# Side-chain choices in a minibinder against hypoxanthine/guanine phosphoribosyltransferase

Target, hypoxanthine/guanine phosphoribosyltransferase: MKLLKESLKNAPVIMKGNYPYFIHPLTDGIPEIDPAVLKDAVNEIIKVIDIDNFDKIVAVEAMGLPIGVALSMELTKPMTVIRKRPYGLSGEVMVEQQTGYSKGKLYINSISSQDTLLLVDDVLSTGGTITAVVDGIKKIGAKISDIVVVVNKNRNIKEVEQKIGFKIKTIVNIEIVDGKVKVLD

Starting binder, 64 residues: SMTLAEFTENHGLDDEEFDMIDFAAEEAKGEGLDPHSAEDFVKHAKKIGVLDYLFEPEEYAELQ

Co-folded model of the target and the binder:
């Protein structure tokens, strides 16, 4: 976890109005995805999941995909991609992501009730994306082995966990203090 | 008139972009605007300089 934590401590913060926005290779693809940092994240994920208890990896576009692909190759497991636009294929499930004031749509393909899934994502912020995806998986009737996010900036993750009925395993917890990323213990 | 939820639903926004939108909508509320109004959101987001980061001009043209 040393390389991942160091890269996060050094991540630039840009003010978007009064909102402090951190930029990191794994959450934004900027400036570039360092394979050593990605490998460090993948190794930490593998330490906290039950590698024998799922048959498919699920990741959300866009920046969940590098993590999902790296895990798929490392563990020799197929992955499916949750898209932000519909394909109209038979069995496609639409789920709505909702926050306090805004709404979004996600589209799930190629998951059945026979699947046991590892759900991975790059960053947890509002928790709306994970909530929507879990709701869709429940609607399909598939099982979830583990839910893992690489970077957690949600300050009340227990509230999200209670809503979805699953623990969310986080690799690095951060906050932004005085325009800098602070890695939490 | 269009709600902020209706405006945002088809733009493919990620979890952090939704957090940024919620933050700006709360600021707009604190200034006496309606945080559920797409028009009020665009007015505030343009004022604070985040609008063009989140949306293309064509996407909000009718809300000005």
């Amino acid at each position: 976890m040393k390389l991942l934590k160091e890269s996060l401590k050094n991540a630039p913060v840009i003010m978007k109005g009064n909102y402090p926005y951190f930029i990191h290779p794994l959450t934004d693809g900027i400036p570039e995805i360092d394979p050593a940092v990605l490998k460090d994240a993948v190794n930490e994920i593998i330490k906290v999941i039950d590698i024998d208890n799922f048959d498919k990896i699920v990741a959300v576009e866009a920046m969940g995909l590098p993590i999902g692909v790296a895990l798929s190759m490392e563990l020799t497991k197929p992955m499916t991609v949750i898209r932000k636009r519909p394909y109209g294929l038979s069995g496609e499930v639409m789920v709505e992501q909702q926050t306090g004031y805004s709404k979004g749509k996600l589209y799930i393909n190629s998951i059945s009730s026979q699947d046991t899934l590892l759900l991975v994502d790059d960053v947890l912020s509002t928790g709306g994306t994970i909530t929507a995806v879990v709701d869709g998986i429940k609607k399909i009737g598939a099982k979830i082995s583990d839910i893992v996010v690489v970077v957690n900036k949600n300050r009340n993750i227990k509230e999200v966990e209670q809503k979805i009925g699953f623990k969310i395993k986080t690799i690095v917890n951060i906050e932004i203090v005085d325009g800098k990323v602070k890695v939490l213990d | 008139s269009m709600t902020l939820a209706e405006f945002t639903e088809n733009h493919g926004l990620d979890d952090e972009e939704f957090d940024m939108i919620d933050f700006a909508a709360e600021e707009a509320k604190g200034e006496g605007l309606d945080p559920h109004s797409a028009e009020d959101f665009v007015k505030h987001a343009k004022k604070i300089g985040v609008l063009d980061y989140l949306f293309e001009p064509e996407e909000y043209a009718e809300l000005q």

The site comprised three main stretches of the target: K16–Y21, E96–K105 and V123–T129. The binder's second helix reached all three, while its first helix lay along target Y101–K105. All structures and binding effects here were predicted, not measured, and may be mistaken.

Each design applied substitutions to the current lead, initially the starting binder.

## 1. L4D, E16R, A25S

After L4D, E16R and A25S, predicted affinity was far lower. Binder L4 and A25 had rested against target Y101, and E16 had formed a salt bridge with target K153. The variant could not be placed reliably, so its contacts were unknown. Polar groups beside the tyrosine ring, or a positive charge near the lysine, may have been responsible.

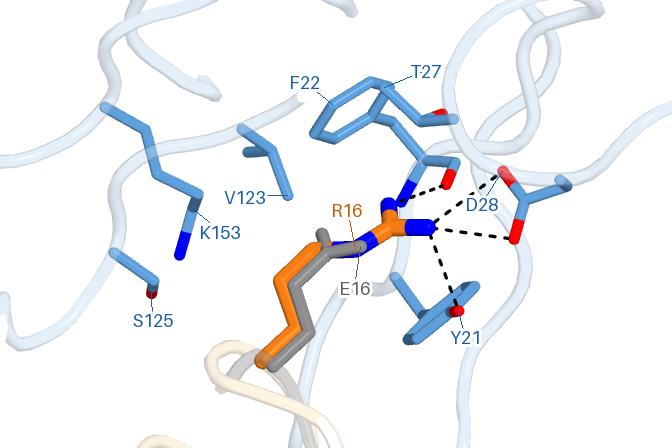
E16R near target Y21, D28 and K153, with the old side chain gray, the new one orange and target residues blue. In every panel, a dashed line is a polar contact in that particular model; the text counts only contacts that most of the models share.

## 2. E9Q, P35K

With E9Q and P35K, the binding outlook was likely negative. Glutamine kept binder E9's backbone hydrogen bond to target K103 but lost the salt bridge to K105. Binder K35 still touched target Y101 and added a hydrogen bond to it. Both substitutions made the binder more positive, which may have suited this lysine-bearing site poorly.

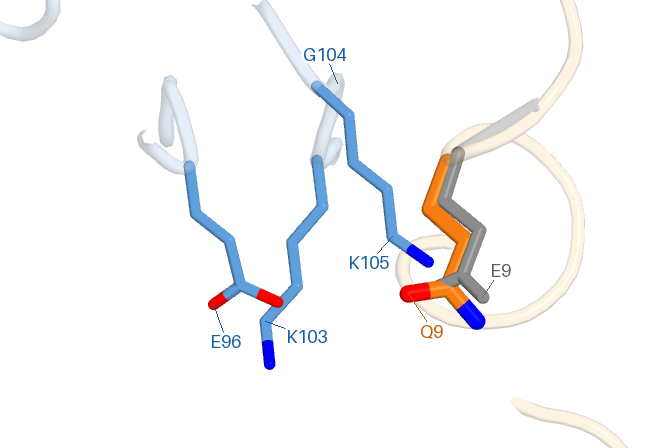
E9Q with target E96, K103 and K105.

## 3. L13E, F18L, D22N

The variant carrying L13E, F18L and D22N had decreased predicted affinity relative to the current lead. The binder backbone at position 13 switched its hydrogen bond from target K84 to Q97. The smaller L18 no longer reached target S102 or K103, and N22 lost the aspartate's hydrogen bonds to target T99 and Y101. A looser hold on this loop was a plausible cause.

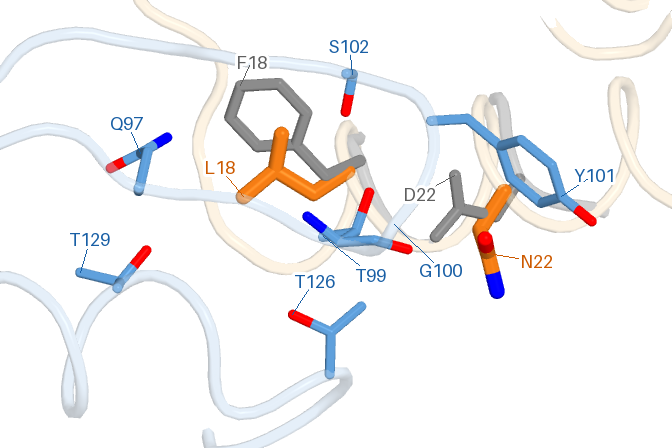
F18L and D22N with target Q97, T99, Y101 and S102.

## 4. D22P, Y53Q

After D22P and Y53Q, modelled affinity fell sharply. Binder P22 lay against target T99 and Y101 but could not hydrogen-bond as aspartate had, and proline also tends to distort helices. Binder Q53 traded the tyrosine's packing on target K16 for hydrogen bonds to K16 and Y21, which did not rescue the design.

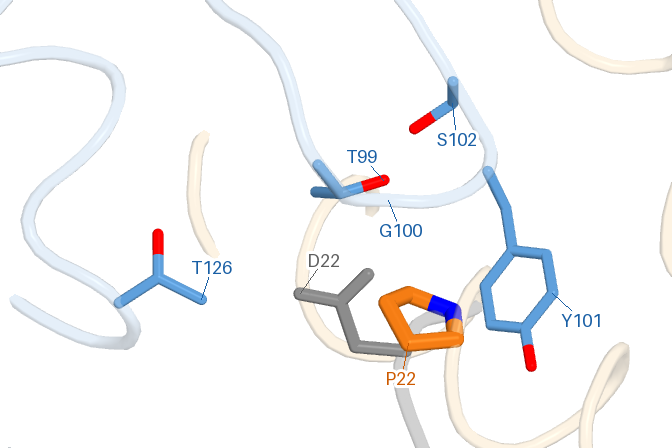
D22P with target T99, G100 and Y101.

## 5. L4D, A5G, I21A

For L4D, A5G and I21A, the binding outlook was likely strongly negative, and no dependable placement emerged. Binder L4 and A5 had sat against target Y101–K103, while I21 only grazed target S102. Stripping nonpolar surface and putting glycine in a helix may have destabilized the binder itself. L4D recurred from design 1, making it a suspect, though it was never tested alone.

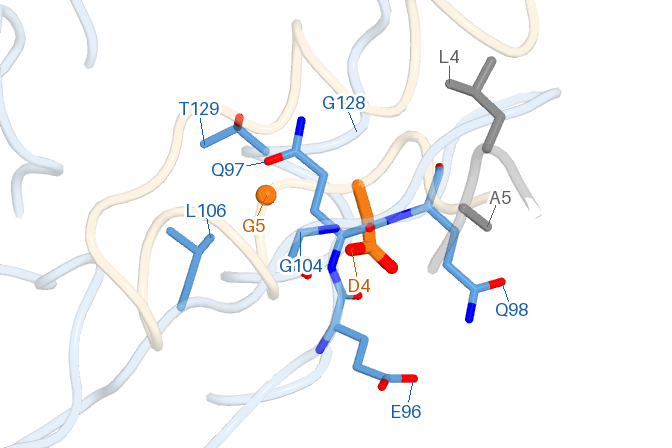
A5G and L4D, laid onto the earlier design's pose, with target E96, Q97, Q98 and G104.

## 6. E16V, F18H

The variant with E16V and F18H had increased predicted affinity and became the current lead. Valine kept binder position 16 packed against target Y21 and V123 while removing a negative charge near target D28. Binder D19 took over the salt bridge to target K153. Binder H18 kept a ring against target S102 and K103 and added a hydrogen bond to S102. Either the relieved repulsion or the new bond could have helped.

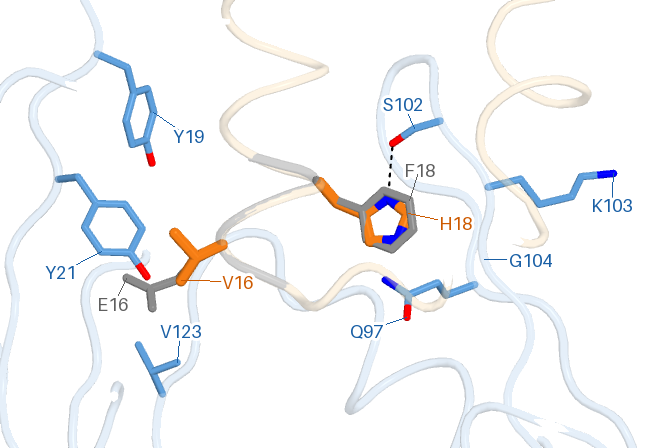
F18H and E16V with target Y21, S102, K103 and V123.

## 7. D15S, H18T

After D15S and H18T, expected affinity was much lower. Binder D15 had hydrogen-bonded to the target backbone from S125 to G128, where a loop enters a helix. Such places typically offer backbone NH groups that cradle an anion, a role that short, neutral serine could hardly fill. Binder T18 also lost the histidine's bond to target S102.

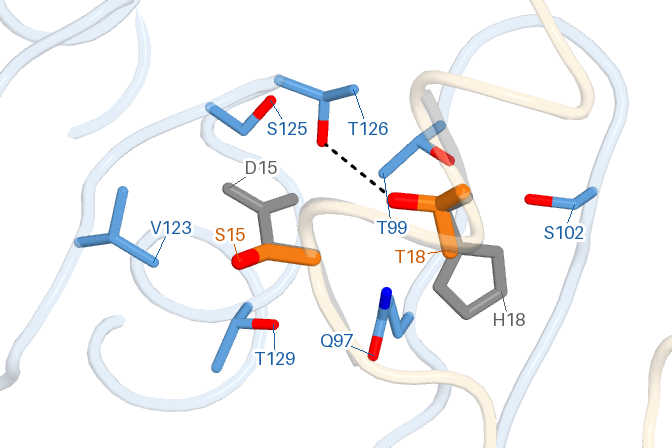
D15S and H18T with target S102, S125, T126 and T129.

## 8. A25F, E27D

A25F with E27D gave a binding outlook that was likely very unfavorable. Binder F25 still met target Y101, but binder A5 and E26 each lost an interaction with that residue, suggesting that the larger ring crowded them. Binder D27, a methylene shorter than glutamate, no longer hydrogen-bonded to target N18.

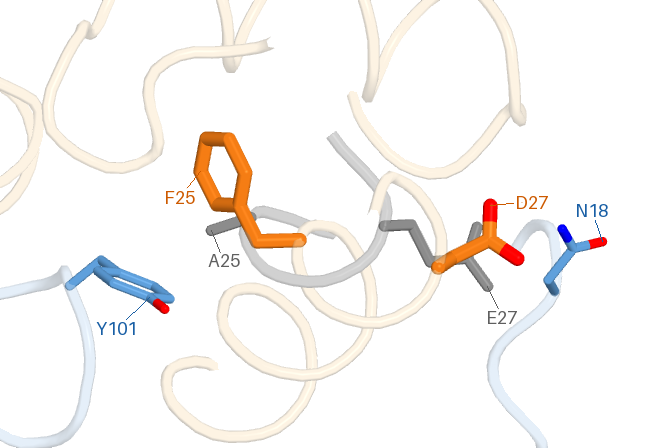
A25F and E27D with target Y101 and N18.

## 9. T8M, G49A

The T8M, G49A variant showed a large decrease in computed affinity. Methionine still touched target S102 but, lacking a hydroxyl, lost binder T8's hydrogen bond to the target K103 backbone. Binder A49 lost the backbone pairing that glycine had made with target G17, perhaps because alanine allows fewer loop conformations. Binder A5 and E9 lost backbone bonds as well.

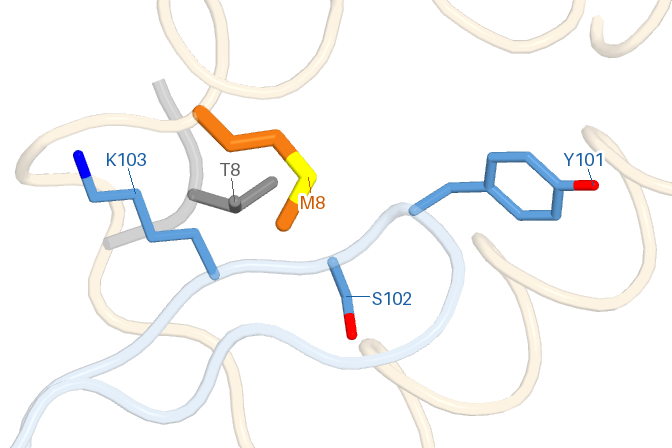
T8M with target Y101, S102 and K103.

## 10. E9H, N10E

After E9H and N10E, predicted affinity was lower. Binder H9 replaced an unfavorable charge pairing with target E96 by a hydrogen bond, but gave up the current lead's salt bridge to target K103. Binder E10 turned a hydrogen bond with target K105 into a salt bridge. These exchanges looked reasonable and did not clearly explain the decline.

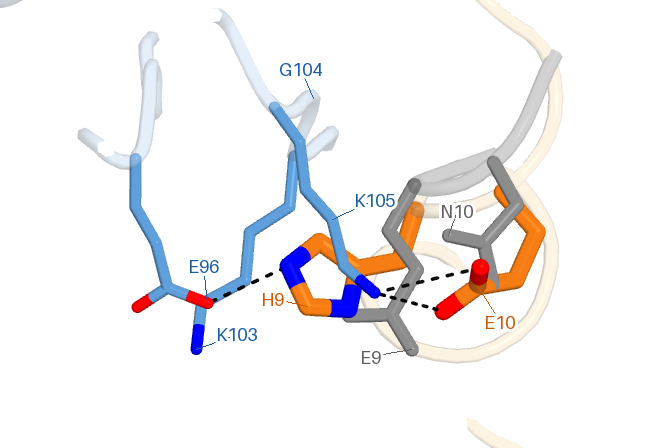
E9H and N10E with target E96, K103 and K105.

## 11. D15L, D22W, E27H

With D15L, D22W and E27H, the binding outlook was likely far poorer. Binder L15 leaned on target V123 and could not bond to the S125–G128 backbone. Binder W22 packed against target Y101 and T126 without the aspartate's bond to the Y101 backbone, and H27 let go of target N18. Added bulk apparently could not replace these polar interactions.

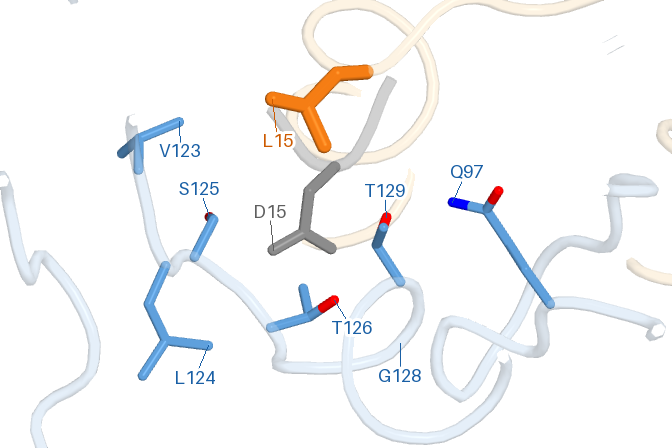
D15L with target V123, S125, T126 and G128.

## 12. E9A, L13P

The variant combining E9A and L13P had greatly decreased modelled affinity. Binder A9 lost both the salt bridge and the backbone bond to target K103, and P13 lost the backbone bond to target K84. Proline's rigid ring may also have reshaped the loop joining the binder's first two helices.

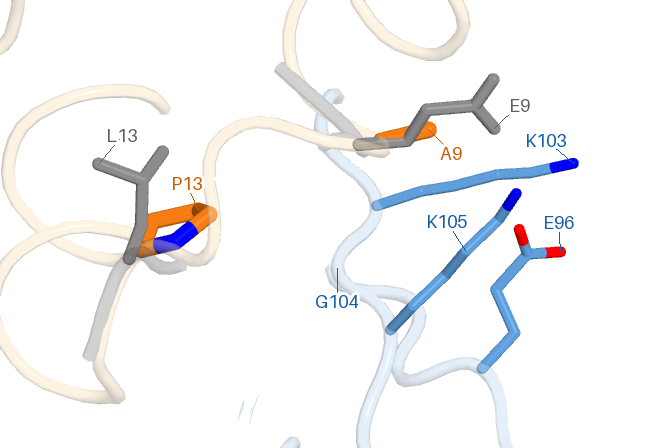
E9A and L13P with target E96, K103, G104 and K105.

## 13. T8N, D22Q

After T8N and D22Q, expected affinity dropped. Binder N8 preserved threonine's contacts with target S102 and K103. The longer, neutral Q22 still touched target Y101 but lost the bond to its backbone and the packing on G100. This pointed toward position 22, although binder E9 also lost its backbone bond to target K103.

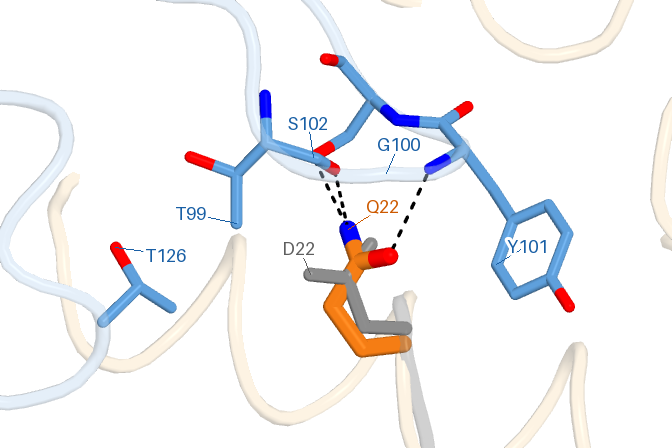
D22Q with target T99, G100 and Y101.

## 14. L13F, F23I, P35E

For L13F, F23I and P35E, the binding outlook was likely positive, and this design became the current lead. The substituted residues gained no contacts: binder F13 lost the backbone bond to target K84, I23 kept target Y19 but left N18, and E35 stayed against target Y101. Elsewhere, binder V16 reached target Y19, D19 bonded to target S125, and D22 bonded to the target S102 backbone. The second helix may have seated better, although binder A5 and G49 lost backbone bonds. No single substitution could be credited.

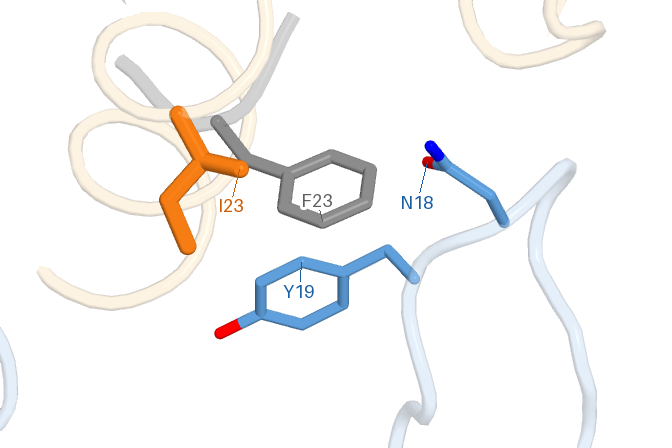
F23I with target N18 and Y19.

## 15. L4I, G12N

The L4I, G12N variant had decreased computed affinity relative to the current lead. Binder I4 packed against target Y101 as leucine had. Binder N12 touched target K84 without glycine's backbone bond, though F13 picked one up. Binder E9 lost its backbone bond to target K105. These mixed changes left the cause unclear.

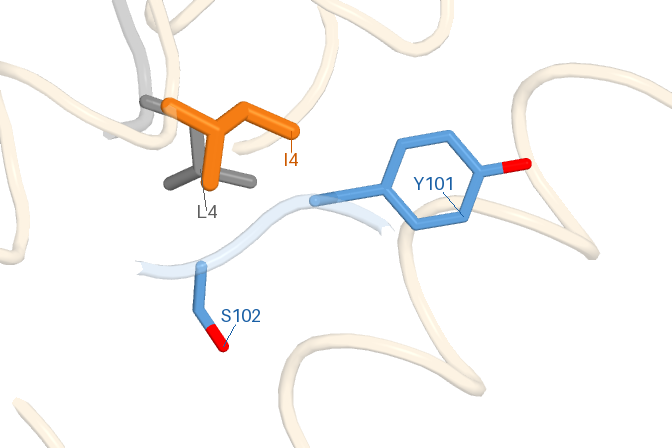
L4I with target Y101 and S102.

## 16. E26D, Y53I

After E26D and Y53I, predicted affinity was about the same, and the current lead was retained. Binder D26 kept the hydrogen bond and packing with target Y101, and I53 lay against target K16 as tyrosine had. Both positions seemed to accept a smaller side chain that did the same job.

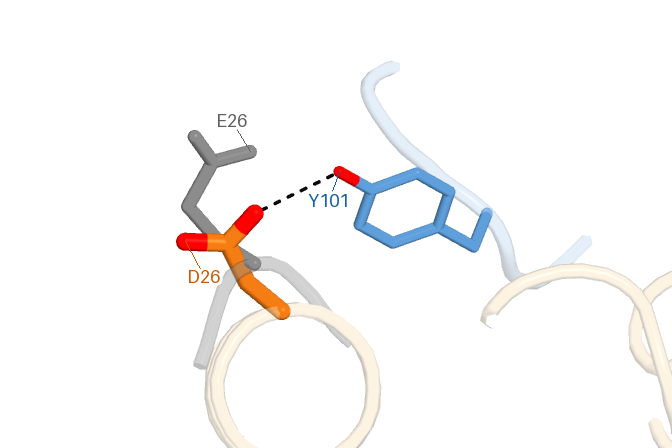
E26D with target Y101.

## What the target asked of a binder

Design 14 was the best overall, carrying L13F, E16V, F18H, F23I and P35E. Its interface was modelled with confidence, and its predicted binding exceeded that of the starting binder.

Final binder: SMTLAEFTENHGFDDVEHDMIDIAAEEAKGEGLDEHSAEDFVKHAKKIGVLDYLFEPEEYAELQ

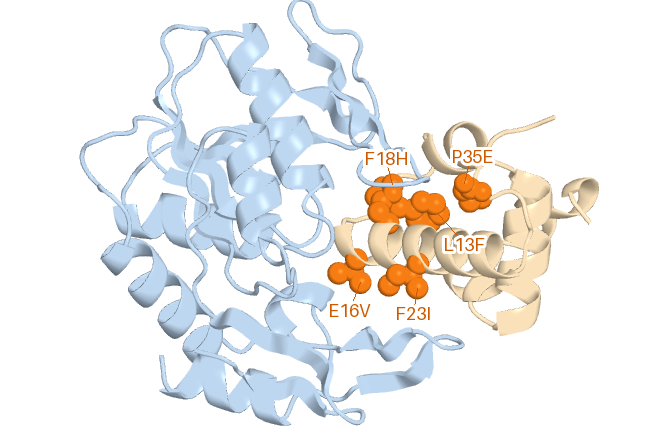
The final complex, with the target pale blue, the binder pale orange and side chains that differ from the start as orange spheres.

Because substitutions always came in groups, preferences at single positions remained inferences. The predictions favored short, acidic side chains along the binder's second helix: D15 against the target S125–G128 backbone, D22 against the target T99–S102 loop, and D19 beside target K153. Every design that replaced D15 or D22 fared worse. They also favored a small nonpolar residue at binder position 16, against target Y19, Y21 and V123, and a hydrogen-bonding ring at position 18, beside target S102.

Around target Y101, the predictions favored binder L4, a small A25 and either acid at position 26. They supported keeping binder T8 and E9 along target K103, E27 within reach of target N18, and the loop glycines at binder positions 12 and 49. They argued against added positive charge, aspartate at binder position 4, proline at 13 or 22, and bulky groups in place of side chains that hydrogen-bonded to the target's backbone.